The target is a bacterial protein containing a nucleotidyltransferase domain. The binding site runs along one of its helices and spreads onto the following strand and nearby loops.

Target sequence: MEIHQDLINKVKDVVLKFDPDASIILYGSRARGNYSPESDWDFLILLHRNINDQIKTELRHNLYEIEWETGEVISSIIHKHTEWINPRNKITPFYNEVTNEGISI

Starting binder, a 93-residue helical minibinder: MERLLELLKELFFQLMDVVQRLEDRGYVSDSGREFLREIRRLNAEGRTSTNKSEIREFIERIIRAGEKFTARAFGNEELAEILERAKRRLAAA

Folding the sequences together gives this model.
């Protein structure tokens, strides 16, 4: 079994338990395929529920458990889906990176 | 050995919580993002160590990095308290 798929499955399990409608997008060097073993795993997590600091902390704590278990570095950006699709984001370098290179998991 | 690994894990979670909240609120500079990457990498290296001296060194490096970042964050009280507790626990271990 590919170890990268195991990590991806763990992240999906954590996030979808939080919000079954969530979108999870891998971006950065892991999505481009131009990475080293030390490269971060970069995820954009789009929730359809309302979010606040407590919810983000709780979700991130579950992701930290995956980091502890695997030794991988997991970086997460958590937004509400409706905020992400706001047209003002389309001009940002980050939006373009995710749109052009991101992989929906 | 187990106490040091527990301290490492707890310190990691506590620091990540505070700095990620600052980042979410837009209070993060390039140094804050660099600090997040540093504590993640130091934690990943320390969690598999079988040597008490190595684990202690990783915890000390995280504390030093945190003190440097705290100074740039205008003495954030929550970070300072986390780091002071970690120092006391490390000395007692």
């Amino acid at each position: 079994m590919e170890i990268h798929q195991d990590l991806i499955n763990k992240v999906k399990d954590v996030v979808l338990k939080f919000d079954p409608d969530a979108s999870i997008i891998l971006y950065g060097s892991r999505a481009r395929g131009n990475y080293s073993p030390e490269s971060d795993w970069d995820f954009l997590i789009l929730l359809h529920r309302n979010i606040n600091d407590q919810i983000k902390t709780e979700l991130r704590h579950n992701l930290y458990e995956i980091e502890w278990e695997t030794g991988e570095v997991i970086s997460s950006i958590i937004h509400k889906h409706t905020e992400w699709i706001n047209p003002r984001n389309k001009i940002t370098p980050f939006y373009n990176e995710v749109t052009n290179e991101g992989i929906s998991i | 050995m187990e106490r040091l690994l527990e301290l490492l894990k707890e310190l990691f979670f506590q620091l990540m919580d505070v700095v990620q909240r600052l980042e979410d609120r837009g209070y993060v500079s390039d140094s804050g993002r660099e600090f997040l990457r540093e504590i993640r990498r130091l934690n990943a290296e320390g969690r598999t160590s079988t040597n008490k001296s190595e684990i202690r060194e990783f915890i000390e490096r995280i504390i030093r990095a945190g003190e440097k970042f705290t100074a740039r964050a205008f003495g954030n009280e929550e970070l300072a308290e986390i780091l002071e507790r970690a120092k006391r626990r490390l000395a007692a271990a």

Nothing here is measured in a lab: the structures are predicted, and each effect is judged from the computed interface.

At the start, binder helix 1 lays L8, F13 and M16 against the patch around target Y64 and W68, with salt bridges to either side. Binder helix 2 reaches the end of the target helix and the strand beyond. All mutations are in the binder, and each mutant is built on and compared with the parent sequence, the best design so far.

Problem: What does D24Y/R25Y/R47N do?

Solution: Predicted affinity falls sharply. In the parent sequence, D24 and R25 on helix 1 pair with target R60 and D53, while R47 on helix 2 hydrogen-bonds to the backbone of target W68, E69 and T70. Removing these charges plausibly loosens both ends of the interface, but the mutant cannot be placed reliably, and no single mutation can be blamed.

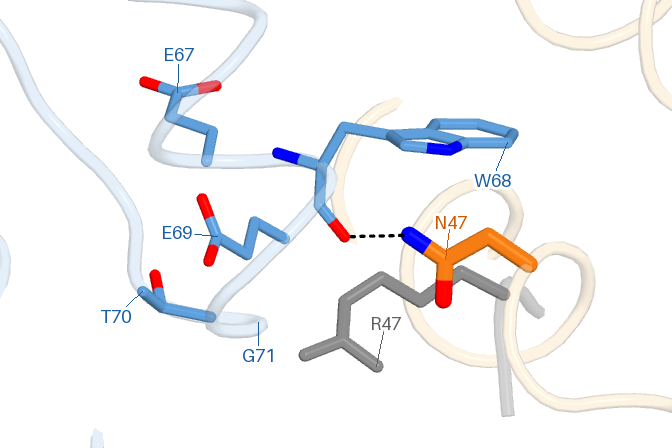
R47N beside target W68, E69 and T70, with the old side chain in gray, the new one in orange and target residues in blue. Only one of the repeated predictions is pictured each time, with dashes for its possible hydrogen bonds; a bond that most other predictions lack is treated as absent in the text.

Problem: How does R41M, on helix 2, fare?

Solution: The modelled interface is about as good as before. Neither arginine nor methionine keeps a steady hold on the target here, so this charge seems dispensable.

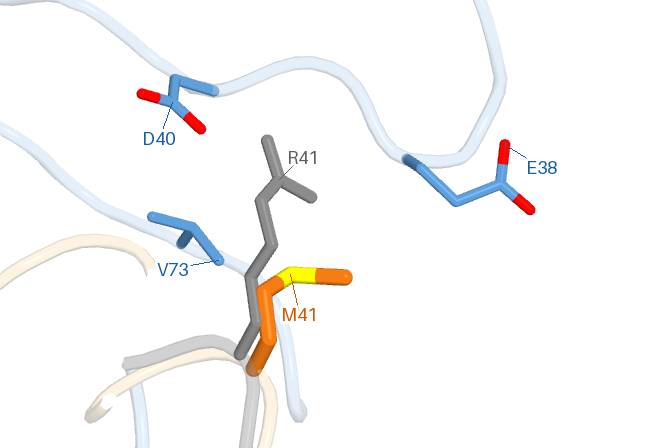
R41M with target E38, D40 and V73.

Problem: Does I39V, on the same helix, matter?

Solution: Predicted affinity holds level. Neither side chain engages the target, and binder R47 slips off the side of target T70 at no evident cost.

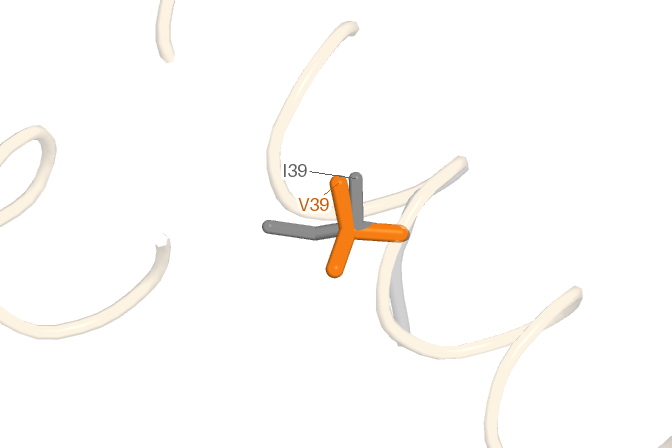
I39V, with no target residue close enough to draw.

Problem: What happens with R40M?

Solution: The modelled interaction is essentially unchanged. R40 on helix 2 forms a salt bridge with target E67, rests on V73 and hydrogen-bonds to the I74 backbone. Methionine gives up the polar bonds but lies against target E67 and V73, which may compensate, as may a new hydrogen bond from binder R33 to target S75.

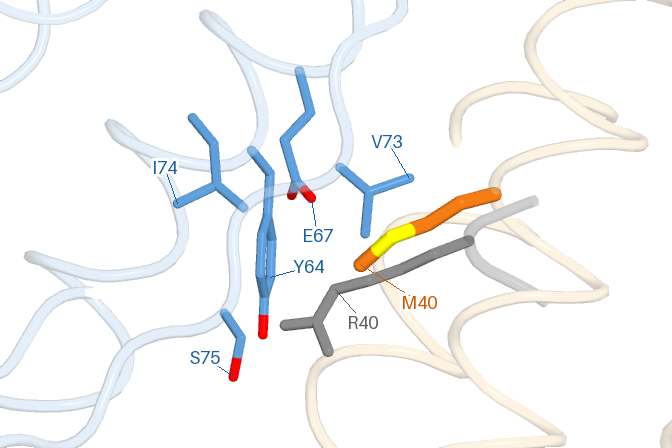
R40M among target E67, V73 and I74.

Problem: What comes of Q20Y/R40Q/E81A?

Solution: The modelled interface improves greatly, and this mutant becomes the parent sequence. On helix 1, Y20 keeps glutamine's contact with target R60 and extends its ring to Y64. Q40 trades the salt bridge to target E67 for a hydrogen bond and packing, while preserving the contacts with V73 and the I74 backbone. Binder D17 and R33 gain hydrogen bonds to target Y64 and S75, respectively. Position 81, on helix 4, has no lasting target contact, so the other two mutations are likelier contributors, though neither is tested alone.

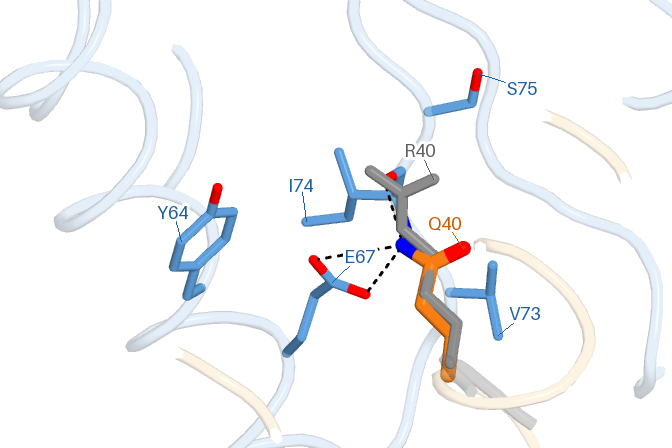
R40Q among target E67, V73 and I74.

Problem: What does K52P do in helix 3?

Solution: It leaves predicted binding much as it was. Proline restricts the backbone, but neither it nor the lysine takes part in the interface.

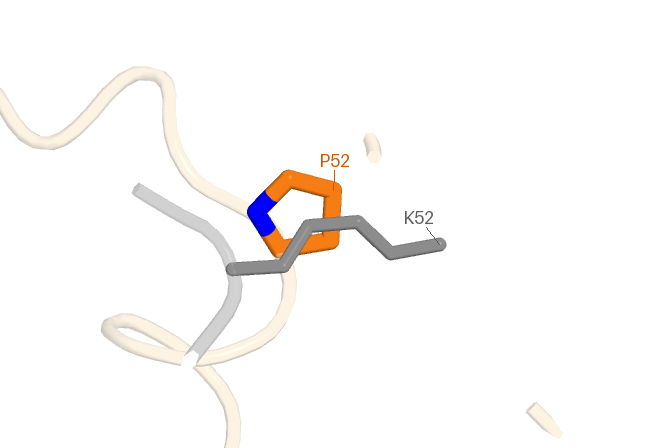
K52P, with no target residue in range.

Problem: How about A71R, also in helix 3?

Solution: Predicted affinity barely moves. Even with its long, charged side chain, arginine finds no steady partner on the target, just as alanine finds none.

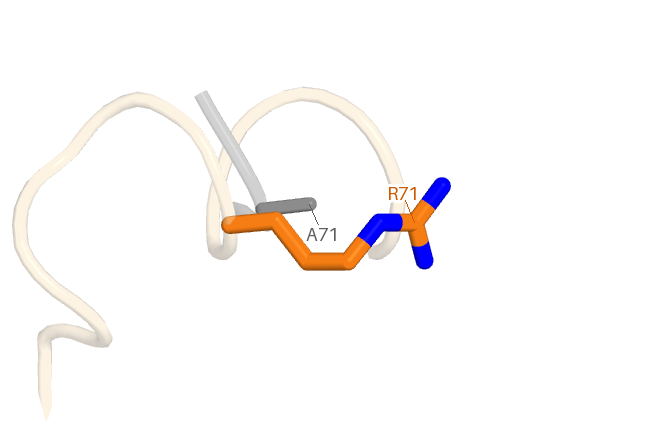
A71R, with no target residue near enough to show.

Problem: How does helix 1 respond to L5F/K9Y/D17W?

Solution: The modelled interaction gets much weaker. In the parent sequence, L5 grazes target W68, K9 lies on that ring and pairs with target E65, and D17 hydrogen-bonds to target H61 and Y64. Bulky aromatics may crowd this face while removing well-matched polar groups, although the mutant has no trustworthy bound structure to confirm it.

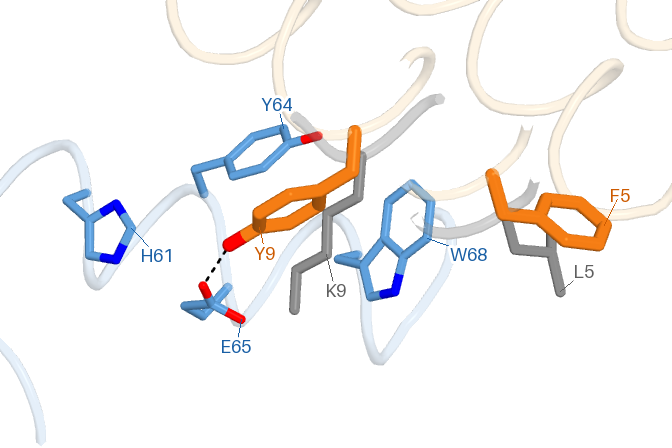
K9Y and L5F with target H61, Y64, E65 and W68.

Problem: What is the effect of R37N?

Solution: There is no real change in predicted affinity. R37 on helix 2 forms a salt bridge with target D40, a loop residue that the shorter, neutral asparagine only brushes. That pairing apparently contributes little.

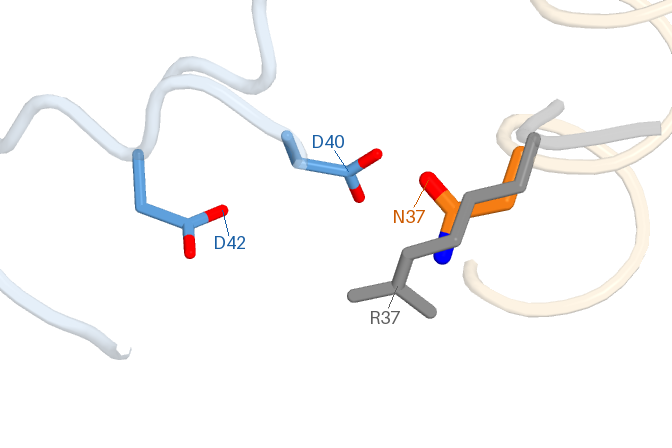
R37N near target D40 and D42.

Problem: And N43M, further along helix 2?

Solution: Predicted affinity rises, and the mutation joins the parent sequence. Asparagine touches target W68, whereas methionine lies against both W68 and E67. Its flexible, nonpolar chain probably fits the tryptophan ring and the glutamate's carbon stem better. Nearby, binder F12 settles on target Y64 and binder R47 regains target T70, while binder Q40 stops packing against E67 but keeps its hydrogen bond.

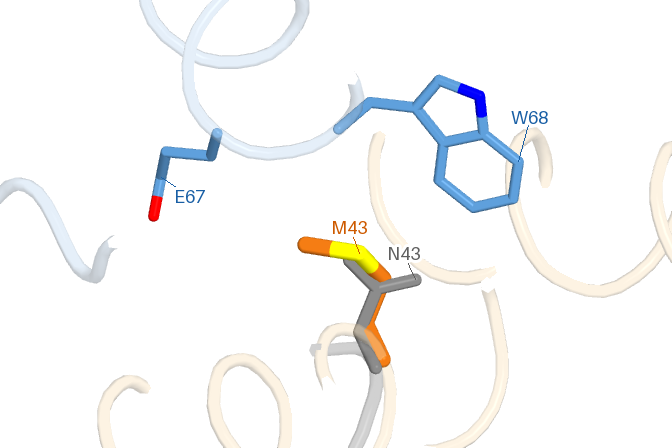
N43M beside target E67 and W68.

Problem: Where does D24Q/R33S/M43V lead?

Solution: The combination is predicted to impair binding. Q24 exchanges aspartate's salt bridges to target K56 and R60 for a hydrogen bond to target D53, which loses its pairing with binder R25. S33 drops arginine's bonds to target S75 and the S76 backbone. The shorter V43 still reaches target W68 but not E67. Any of these losses could contribute.

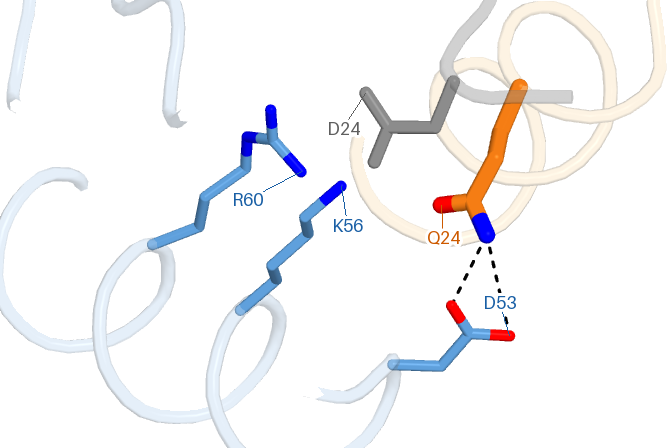
D24Q with target D53, K56 and R60.

Problem: What about F12H/D24Y/Q40V?

Solution: The modelled interface comes out about even. H12 on helix 1 stays on target Y64 and adds a hydrogen bond to E67. V40 lacks glutamine's hydrogen bonds but sits against target E67 and V73. Y24 loses aspartate's salt bridges, and binder R25 lets go of target D53, while binder E23 picks up target K56. Gains may offset losses, and the parent sequence stays.

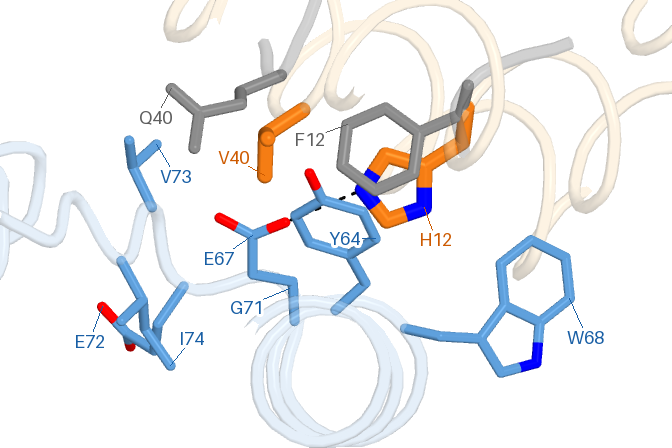
Q40V and F12H with target Y64, E67, V73 and I74.

Problem: Does T70I, in binder helix 3, make a difference?

Solution: Predicted binding stays much the same. Neither residue meets the target consistently, and new contacts elsewhere, from binder F12 to target E67 and binder R41 to target E38, bring no clear benefit.

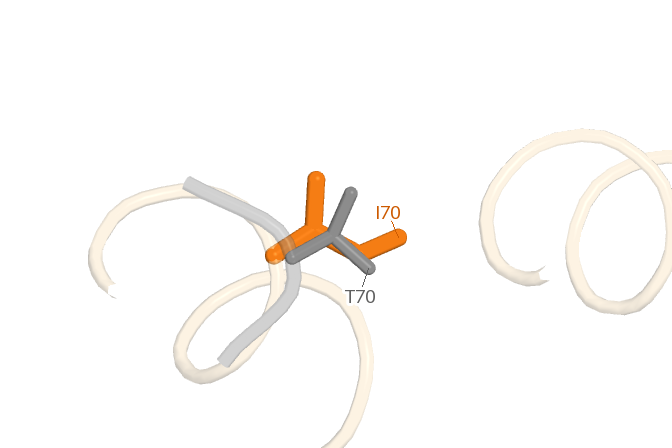
Binder T70I, with no target residue close enough to draw.

Problem: What follows from R33M/Q40A/M43Q, all on helix 2?

Solution: The modelled interface deteriorates badly. M33 loses arginine's hydrogen bonds to target S75 and S76. A40 still touches target V73 but gives up the bonds to E67 and I74. The polar Q43 stays on target W68 and shifts from E67 to Y64. Helix 1 is affected too: L8 leaves target W68, and D17 loses its hydrogen bond to target H61. Weakening several helix 2 contacts together may disturb how the whole binder sits.

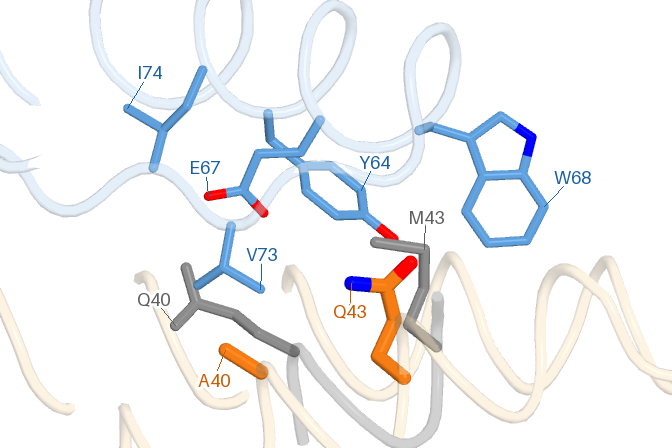
M43Q and Q40A with target Y64, E67, W68 and V73.

Problem: How does D17F/R33W/R47H turn out?

Solution: Predicted affinity falls steeply. In the parent sequence, D17 hydrogen-bonds to target H61 and Y64, R33 to the target strand, and R47 to the backbone where the target helix ends. The replacement rings probably cannot reproduce these bonds, but the mutant's placement is too uncertain to say which loss matters.

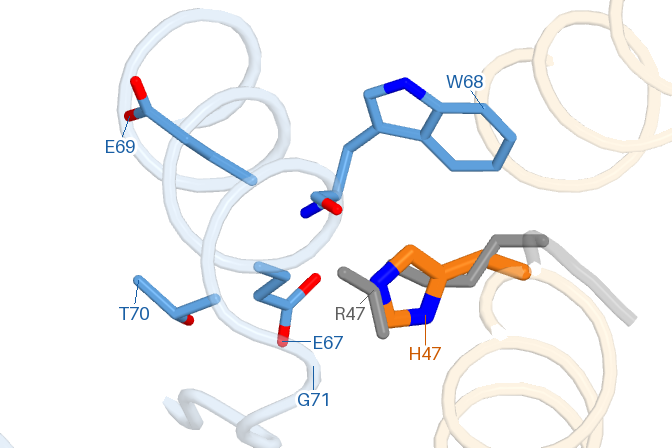
R47H beside target W68, E69, T70 and G71.

Problem: What does A92L do near the end of helix 4?

Solution: The modelled interaction is no stronger or weaker to speak of. Neither alanine nor leucine engages the target, so the added nonpolar surface seems to go unused.

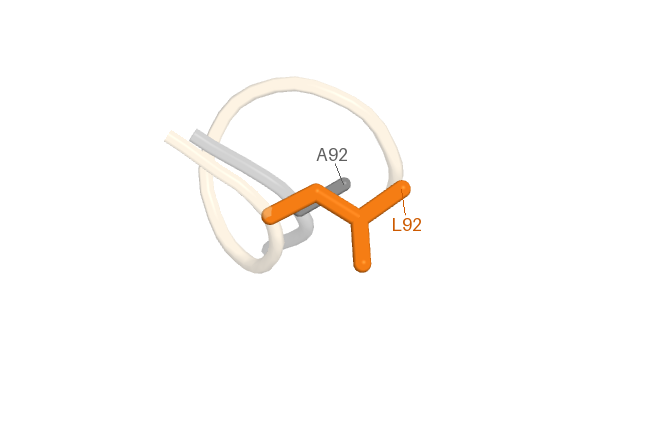
A92L, with no target residue in range.

Problem: What is the result of L22Y, on helix 1?

Solution: Predicted affinity is about the same. Neither side chain has a regular target partner. Binder R33 loses its bonds to target S75 and S76, which suggests that they are not essential by themselves.

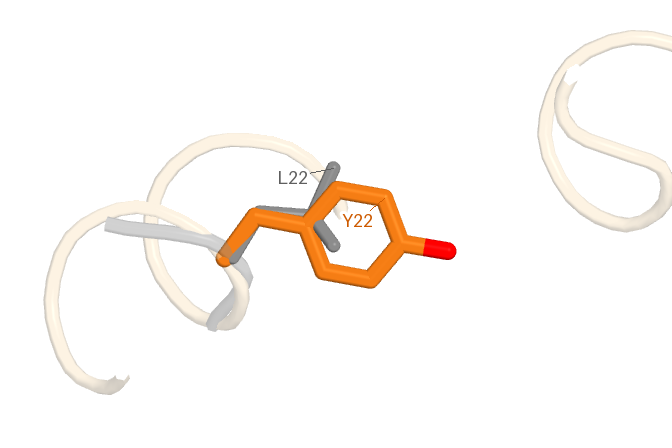
L22Y, with no target residue near enough to show.

Problem: And the neighbouring mutation, R21F?

Solution: It has little effect on predicted binding. Arginine only skims target D53, while phenylalanine rests against it. A nonpolar ring probably gains little from a charged aspartate.

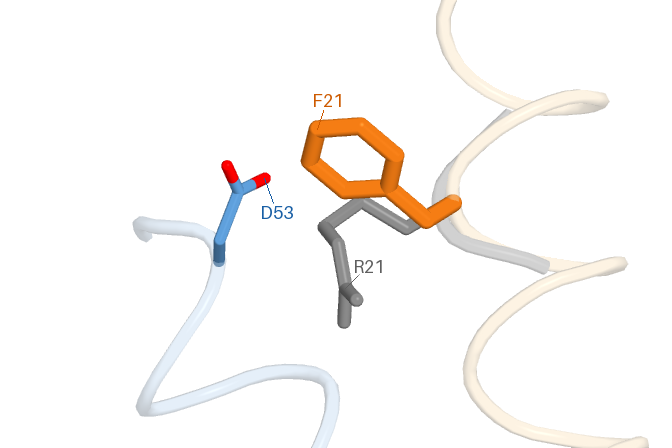
R21F beside target D53.

Problem: How does R37K/R89L/A92L compare?

Solution: The modelled interface is on a par with that of the parent sequence. Lysine preserves arginine's positive charge, salt bridge and packing at target D40. Positions 89 and 92, on helix 4, stay out of the interface before and after.

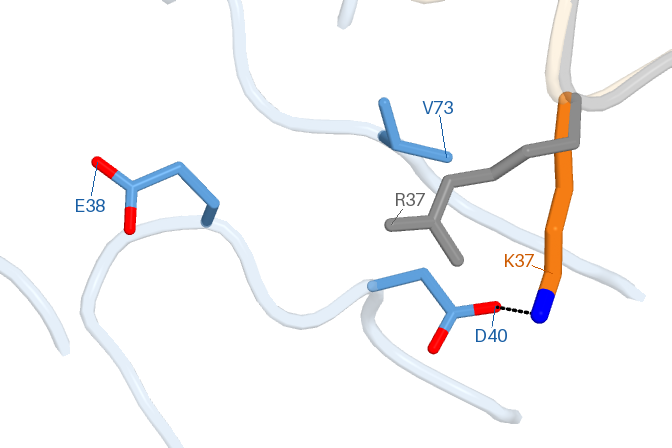
R37K with target E38, D40 and V73.

The best design carries Q20Y/R40Q/N43M/E81A, and its confidently modelled interface is far better than the starting one.

Final sequence: MERLLELLKELFFQLMDVVYRLEDRGYVSDSGREFLREIQRLMAEGRTSTNKSEIREFIERIIRAGEKFTARAFGNEELAAILERAKRRLAAA

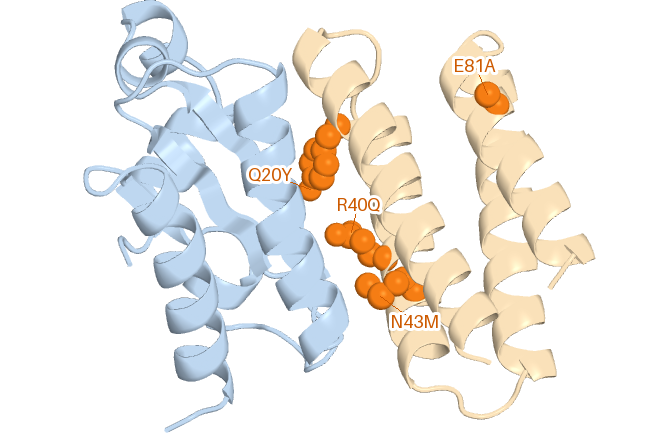
The final complex, with the target in pale blue, the binder in pale orange and the side chains that differ from the start as orange spheres.

The predictions favor a binder that covers target Y64 and W68 with nonpolar side chains: L8, F12, F13 and M16, plus a tyrosine at 20 spanning target R60 and Y64. Binder position 43 does best with a flexible methionine across target E67 and W68, the only gain traced to a single mutation. At binder position 40, glutamine links target E67 to the strand, though methionine and valine are tolerated in the settings tried, so reaching E67 and V73 may matter more than charge.

Around that core, the predictions favor keeping binder K9 opposite target E65, binder D17 at target H61 and Y64, and binder R47 at the end of the target helix, where exposed backbone carbonyls suit an arginine. Every mutant that replaces one of these fares far worse, though always with other mutations present. It looks safest to avoid rings at those positions, and to avoid stripping contacts from binder positions 33, 40 and 43 together. The salt bridges from binder positions 24, 25 and 37 appear more negotiable, and single mutations away from the interface bring no predicted gain.